Designing a minibinder against the Rho-binding antiterminator of Lysobacter

The binder covers a surface of the Lysobacter Rho-binding antiterminator that centres on a helix, acidic toward one end and more hydrophobic toward the other. Beside it lie a strand and the target's N-terminal loop.

Target sequence: MRCAPLAGSSPGQPRGELTMTRTYVPIDCEFHDVLEAAATLRRIVAIDHLDDGGNRRVVDARIADLFARDGAEYMRLDDGSLIRLDRIVSIDDAQRSAFERAPA

Starting binder, 89 residues: MKYYTLSEVKRIARRYGYELEIFKAGNRLYLRAEDKGLFPVRIDEVDESGDPILRRLEGYSEESLRRLFERWEKYWRENPEILKLILSQ

Modelled complex:
């Protein structure tokens, strides 16, 4: 069985988990390829995302790496900071939500 | 859920005119399609036969794979200087 890792991949999470922290939801594979293209082509991109406190942020950065850790996926920016991929709203003009409805 | 092995991806790619070979540059791994460019890949596991599993491609239809190959070929046509840089590593 090979679906993306989902909520509860960390066993023993207590009841009443805070609503400001979401369990990782895997992103669409084609959106991941857009991120991979930006990283591989060494573009500086505007990354619209939600930070750890749930606040909307936009940063201009180069993506240094894309990786998976503990059932979640992250990008590492060239300043070393991390963004969980399911907290991304958009990268430049590419909206993550548009890929959730991938064409047939 | 369907996943692809490297052998399967190479067979599919050949139908669309892409001859893929493993290519390593620095700490990054690619499938190289001769002069058409590179497709970034990540290989963390193999099947029982030792055939690499391409988890990133899980859930792709063959049509989506074709579009992926075409998209990356276009990226490299538009960015030959970056391709040359990667190939020199």
């Amino acid at each position: 069985m090979r679906c993306a890792p989902l909520a509860g991949s960390s066993p023993g999470q207590p009841r009443g988990e805070l609503t400001m922290t979401r369990t990782y939801v895997p992103i669409d594979c084609e959106f991941h390829d857009v991120l991979e293209a930006a990283a591989t082509l060494r573009r500086i991109v505007a990354i619209d995302h939600l930070d750890d406190g749930g606040n909307r942020r936009v940063v201009d950065a180069r993506i240094a790496d894309l990786f998976a850790r503990d059932g979640a996926e992250y990008m590492r920016l060239d300043d070393g900071s991390l963004i969980r991929l399911d907290r991304i709203v958009s990268i430049d003009d590419a909206q993550r939500s548009a890929f959730e409805r991938a064409p047939a | 859920m369907k996943y692809y092995t490297l052998s399967e991806v190479k067979r599919i790619a050949r139908r669309y005119g892409y001859e893929l070979e493993i290519f390593k540059a620095g700490n990054r791994l690619y499938l190289r399609a001769e002069d058409k460019g590179l497709f970034p890949v990540r290989i963390d596991e193999v099947d029982e036969s030792g055939d690499p599993i391409l988890r990133r491609l899980e859930g792709y239809s063959e049509e989506s794979l074709r579009r992926l190959f075409e998209r990356w070929e276009k990226y490299w046509r538009e960015n030959p200087e970056i391709l040359k840089l990667i190939l020199s590593q």

The target's E30, D33 and E36 form the acidic stretch, and its A37, T40 and L41 form the more hydrophobic patch. The binder lays its second helix against this surface, with further contacts from its strands and loops.

All structures described here, and every gain, loss or lack of change, are computed estimates rather than measurements. Each round makes one or more substitutions in the working design, meaning the best binder so far, and is compared with it.

Round 1. R67Y puts an aromatic ring in place of an arginine in the binder's second helix that has no steady contact with the target. Predicted binding is much weaker, and the variant cannot be placed on the target with confidence. The contacts do not explain this loss. The starting sequence remains the working design.

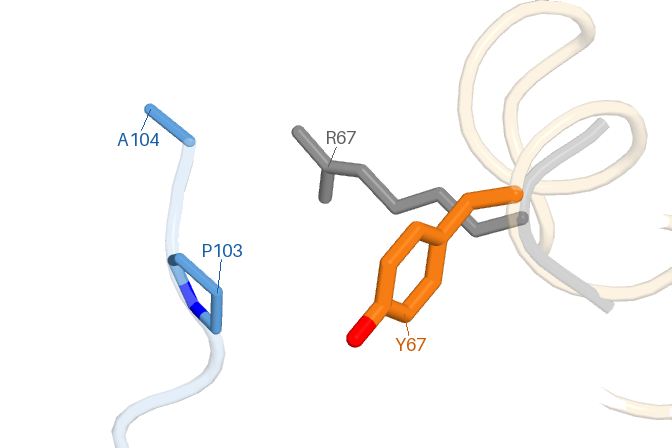
R67Y laid onto the earlier design's pose, with the old side chain in gray, the new one in orange and target residues P103 and A104 in blue. Throughout, dashed lines are the polar contacts of just the one model drawn; some don't hold up in repeat predictions, and the text doesn't count them.

Round 2. R42T/L85R changes a binder loop arginine that hydrogen-bonds to the backbone of target L66, along with a third-helix leucine that grazes the target's own R42. The pair ranks far worse and is dropped. No reliable binding arrangement emerges. Threonine may be too short to reach that backbone, and the new arginine may repel the target's, but the effects cannot be separated.

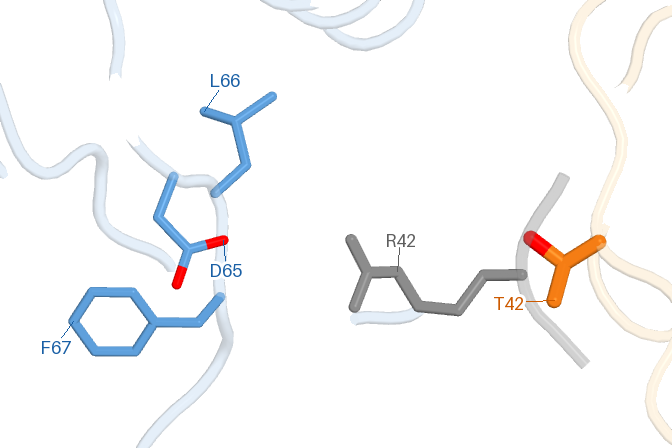
The binder's R42T substitution with target residues D65, L66 and F67.

Round 3. I86T makes a third-helix residue smaller and more polar, at a spot where isoleucine just brushes target T40. Predicted affinity is essentially unchanged, and the working design keeps I86. The threonine lightly touches target R42, while binder Y60 loses its packing against target E30. This peripheral position seems to tolerate a smaller side chain.

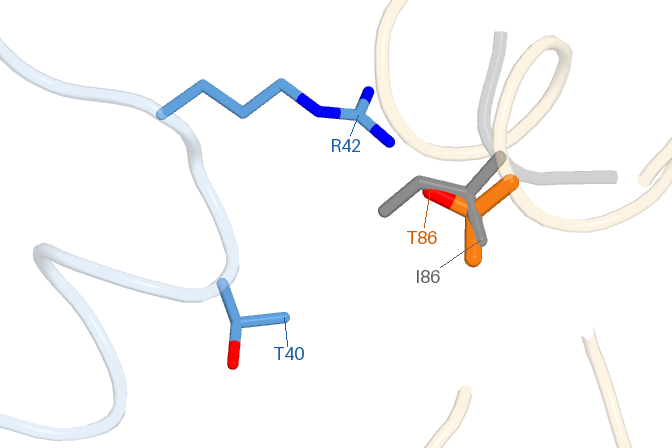
I86T shown with the target's T40 and R42.

Round 4. R28N shortens and neutralizes an arginine on the binder's second strand that forms a salt bridge with target E36 and a hydrogen bond to target T40. The result is a large predicted loss, so R28 stays. The variant has no dependable placement, probably because asparagine lacks both the charge and the reach to pair with the glutamate.

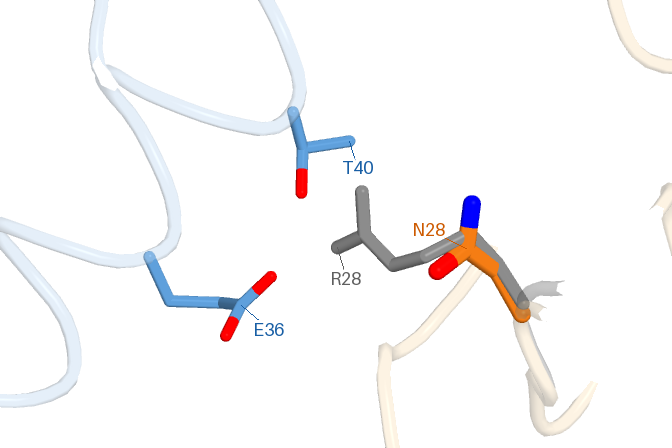
R28N overlaid on the earlier design's pose, with target E36 and T40.

Round 5. R56T/S64R removes one arginine and adds another. In a binder loop, R56 rests against target H32, hydrogen-bonds to it and forms a salt bridge with target E73; in the second helix, S64 skims target E30. The modelled interaction gets weaker, and neither change is kept. R64 gains a salt bridge to target D33, but T56 holds no steady contact. The binder also moves, bringing its W72 against target L41 and costing its Y60 the contacts with target C29 and E30. The gains apparently fail to cover the losses.

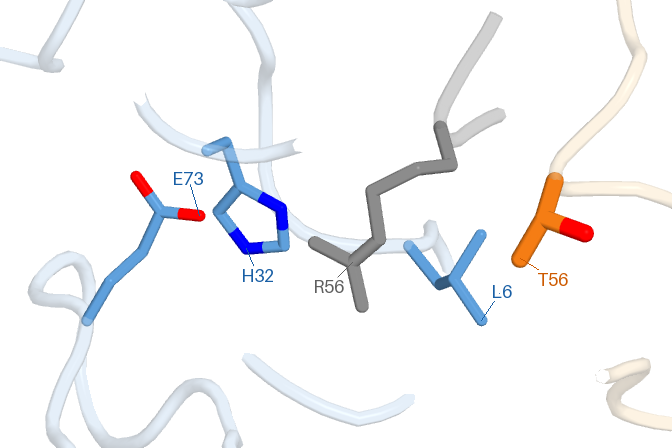
R56T with target residues L6, H32 and E73.

Round 6. E58P/W76F replaces a binder loop glutamate in faint contact with target R2 and C29, and a second-helix tryptophan lying against target T40 and L41. Predicted binding is much stronger, and this becomes the working design. The binder settles into a shifted position, where F76 still meets T40 and L41 and P58 has no steady partner. Proline may stiffen the loop while removing a negative charge near an acidic surface, and the smaller ring may fit the patch better. Neither substitution can be credited alone.

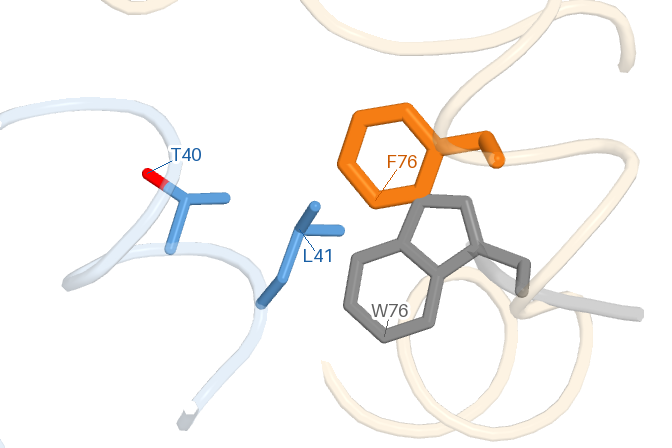
W76F with the target's T40 and L41.

Round 7. I86M puts a longer, unbranched side chain in the binder's third helix, where isoleucine now grazes target T40 and R42. The variant ranks far worse and is set aside. Its position on the target is uncertain. Since threonine was tolerated in the starting design, a compact side chain branched near the backbone may matter more here than hydrophobicity.

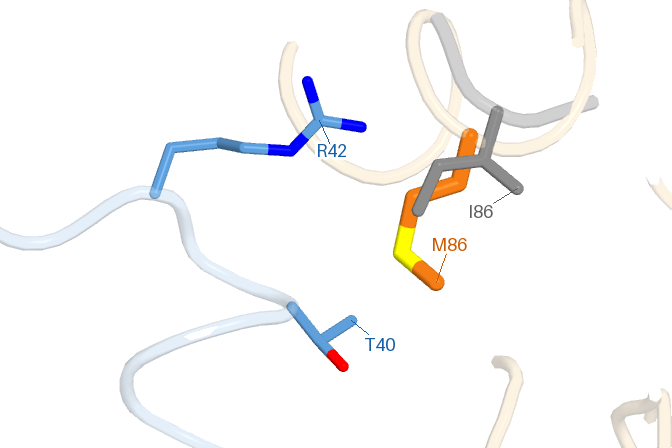
I86M superimposed on the earlier design's pose, with target T40 and R42.

Round 8. R71V/L85Q alters the binder's second and third helices. In the working design, R71 forms salt bridges with target E30 and D33, while L85 only brushes target R42. Predicted affinity is far lower, and both original residues stay. No convincing complex is modelled. Valine cannot pair with acidic groups, which makes it the likelier cause, although L85Q may contribute.

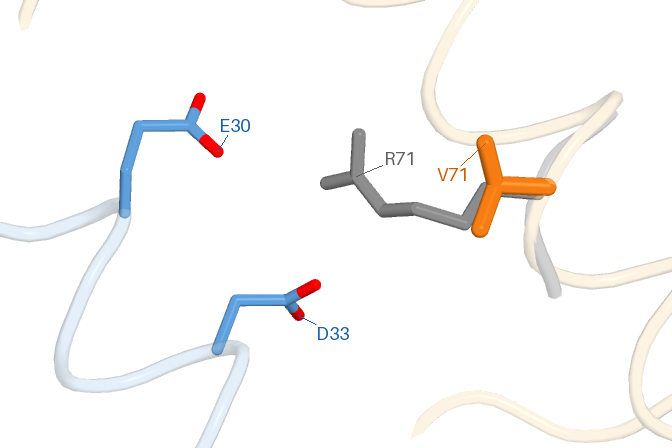
R71V laid onto the earlier design's pose, with target E30 and D33.

Round 9. N79I makes a hydrophobic residue of the loop asparagine just after the binder's second helix, which sits against target L41. The modelled interaction gets much weaker, and N79 is retained. The variant finds no well-defined placement. Isoleucine is chemically a natural neighbour for leucine, but its branching may disfavor a loop conformation that asparagine adopts easily.

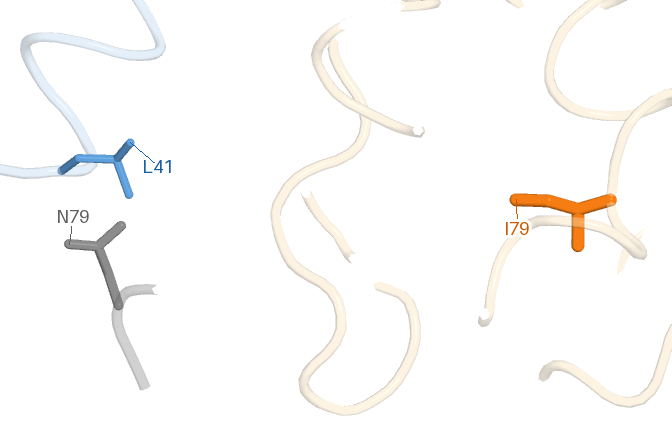
N79I overlaid on the earlier design's pose, with target L41.

Round 10. M1Q/Y30R changes the binder's first residue, which lightly touches target C29, and a second-strand tyrosine in marginal contact with target T40. A large predicted loss follows, and the pair is discarded. The binder can no longer be positioned reliably. Such slight contacts do not account for the result, and either substitution could be responsible.

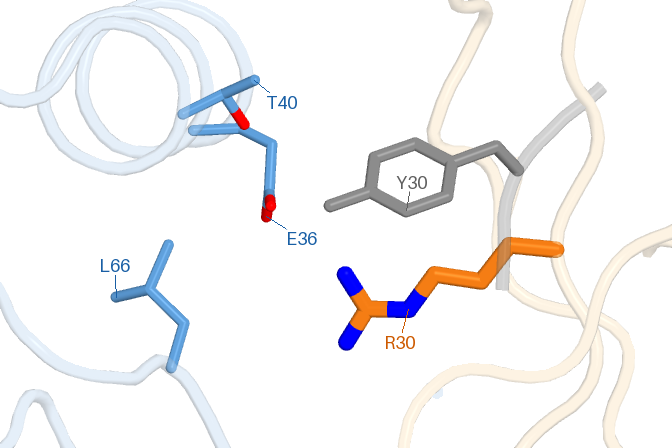
Y30R on the earlier design's pose, with target E36, T40 and L66.

Round 11. E34G removes the side chain of a binder loop glutamate that makes no lasting contact with the target. Predicted affinity is higher, and E34G joins E58P/W76F in the working design. Glycine makes no lasting contact either, so the benefit is presumably indirect. It may ease a turn in the loop, or the loss of a negative charge may suit the acidic target surface.

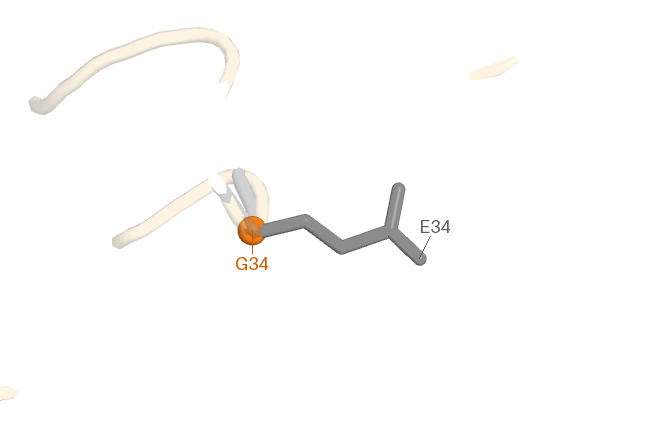
E34G, with no target residue close enough to be drawn.

Round 12. R71Q swaps the binder arginine that bridges to target E30 and D33 for a polar but neutral residue. Predicted binding is far weaker, so the arginine stays. No trustworthy arrangement of the complex remains. This time position 71 is changed alone, and the result suggests that hydrogen-bonding ability cannot stand in for arginine's charge and reach.

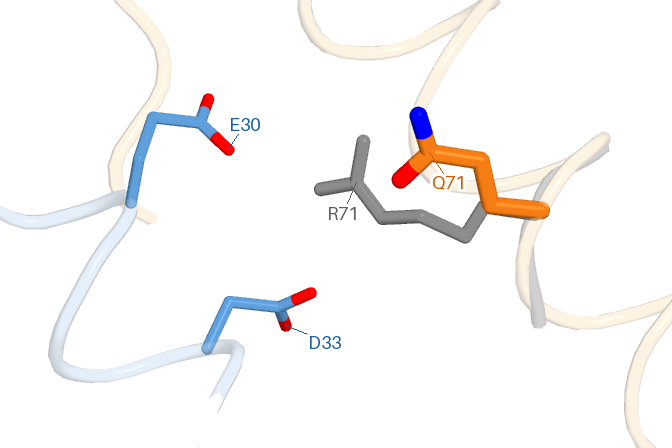
R71Q superimposed on the earlier design's pose, with target E30 and D33.

Round 13. N79F places an aromatic ring at the binder loop position where asparagine leans on target L41. It ranks worse and is not carried forward. The phenylalanine still contacts L41, and binder R28 picks up a salt bridge to target D65. Taken with N79I, this suggests that the loop prefers a small polar residue, and that a ring disturbs it less than branching next to the backbone.

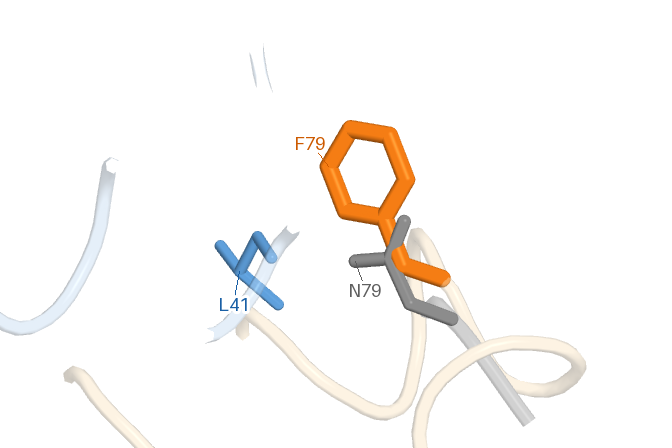
N79F with the target's L41.

Round 14. Y75F removes only the hydroxyl from a second-helix tyrosine that lies against target A37 and L41. The predicted loss is large, and the working design keeps Y75. The variant cannot be confidently seated on the target. Packing alone does not explain this, since the ring remains. The hydroxyl may have a polar role, though no hydrogen bond from it to the target is identified.

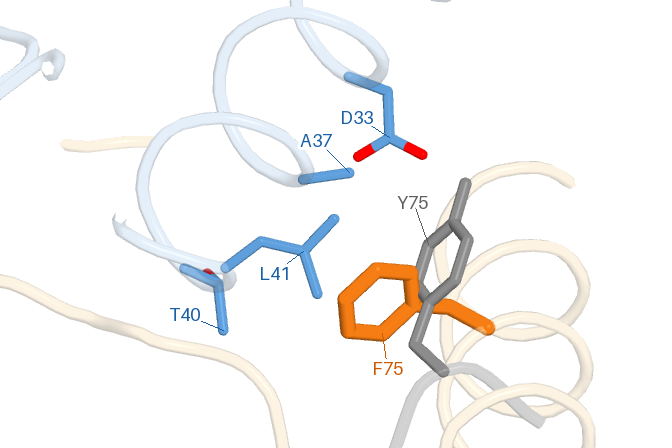
Y75F with target residues D33, A37, T40 and L41.

Round 15. G59Y adds a bulky ring to a binder loop glycine that just reaches target M1. The modelled interaction gets weaker, and glycine is kept. Tyrosine finds no steady partner on the target, so it probably restricts the loop without offering any packing in return.

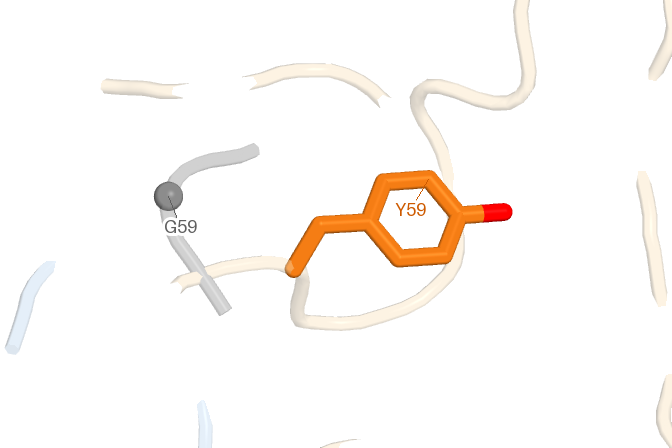
G59Y with the old binder laid onto the new pose and no target residue near enough to be drawn.

Round 16. G59W/R71H changes that same glycine near target M1, together with the binder arginine paired with target E30 and D33. The variant ranks far worse and is rejected. How it would sit on the target is unresolved. Histidine is shorter than arginine and mostly uncharged at neutral pH, while tryptophan adds bulk to the loop. Earlier rounds suggest that both could hurt.

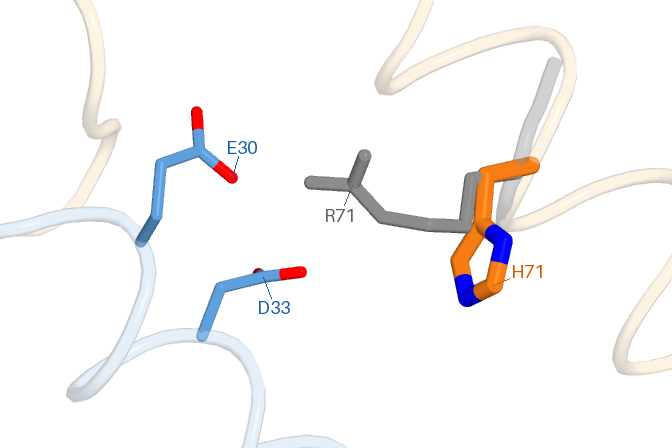
R71H laid onto the earlier design's pose, with target E30 and D33.

Round 17. W72I replaces a second-helix tryptophan that hydrogen-bonds to target D33 and spreads across D33, E36, A37 and T40. Predicted affinity is much lower, so W72 remains. No credible placement is found. Isoleucine is hydrophobic too, but the site probably needs the broad, flat ring and its hydrogen-bond donor, which suit a surface that is partly acidic and partly nonpolar.

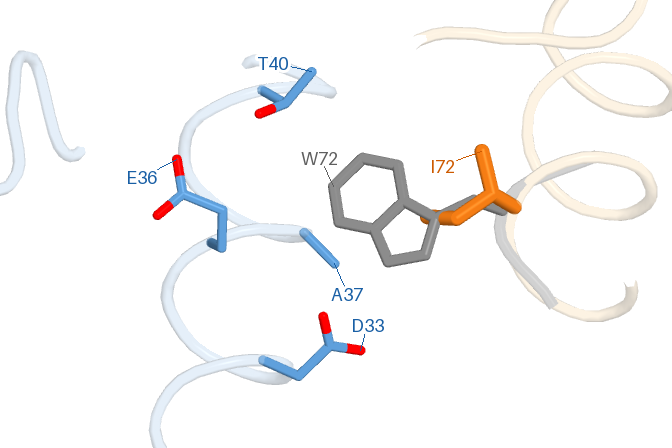
W72I overlaid on the earlier design's pose, with target D33, E36, A37 and T40.

Round 18. P58E/I82K restores glutamate at a binder loop position where proline now rests on target C29, and replaces a third-helix isoleucine that nestles against target L41. Predicted binding is much weaker, and the pair is dropped. E58 only skims target M1 and C29, while K82 still meets L41. The binder moves, losing the salt bridges from its R28 to target E36 and from its R71 to target E30. Those losses plausibly explain the result, but they cannot be assigned to one substitution.

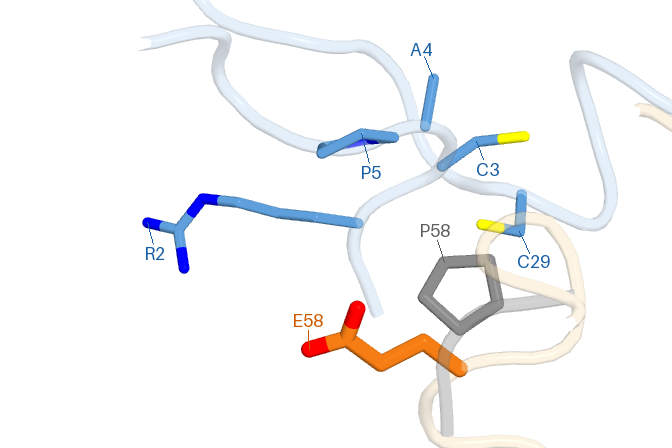
P58E with target residues R2, C3, A4, P5 and C29.

Round 19. F76S trades the second-helix ring that contacts target L41 for a small polar side chain. The modelled interaction gets far weaker, and F76 is kept. The variant's placement becomes unreliable. Tryptophan and phenylalanine both reach L41 from this position, whereas serine probably leaves a gap in the hydrophobic packing.

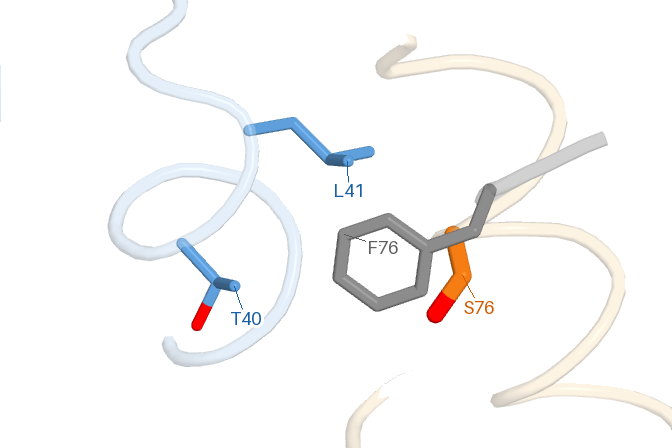
F76S on the earlier design's pose, with target T40 and L41.

The best design overall is E34G/E58P/W76F. It ranks far better than the start, and its interface is predicted with confidence.

Final sequence: MKYYTLSEVKRIARRYGYELEIFKAGNRLYLRAGDKGLFPVRIDEVDESGDPILRRLPGYSEESLRRLFERWEKYFRENPEILKLILSQ

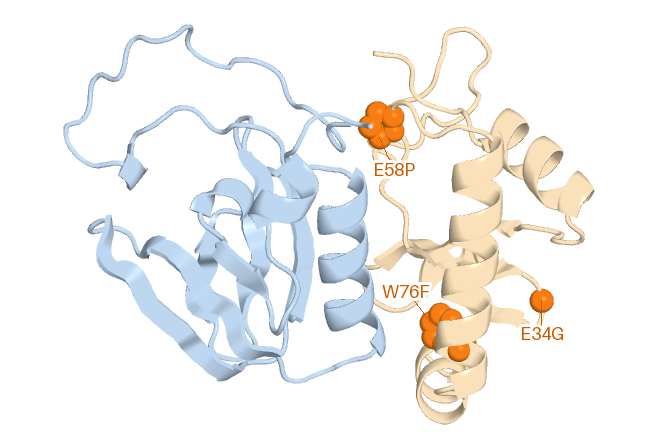
The whole final complex, with the target in pale blue, the binder in pale orange and the side chains that differ from the start as orange spheres.

Against this target, the predictions favor long, positively charged side chains facing the acidic stretch: binder R71 for target E30 and D33, and binder R28 for target E36. A neutral amide at either position brings a large predicted loss. At binder position 72 they favor tryptophan, which donates a hydrogen bond to target D33 and extends over A37 and T40.

Around target L41, they favor a cluster of binder Y75, F76, N79 and I82. Hydrophobicity alone does not appear sufficient: position 75 does better with its hydroxyl, position 76 with a ring, and position 79 with asparagine. Toward the other end, binder P58 meets target C29, while binder M1, Y3, R55 and Y60 contact the target's N-terminal loop. The individual contributions of these last positions, and of I82, remain untested.

The predictions argue against neutralizing the binder's R28 or R71, removing its rings at 72 or 76, or putting bulky hydrophobic residues at loop positions 59 and 79. They also call for care where the binder makes little or no contact with the target, favoring glycine at 34, arginine at 67 and a compact, branched side chain at 86.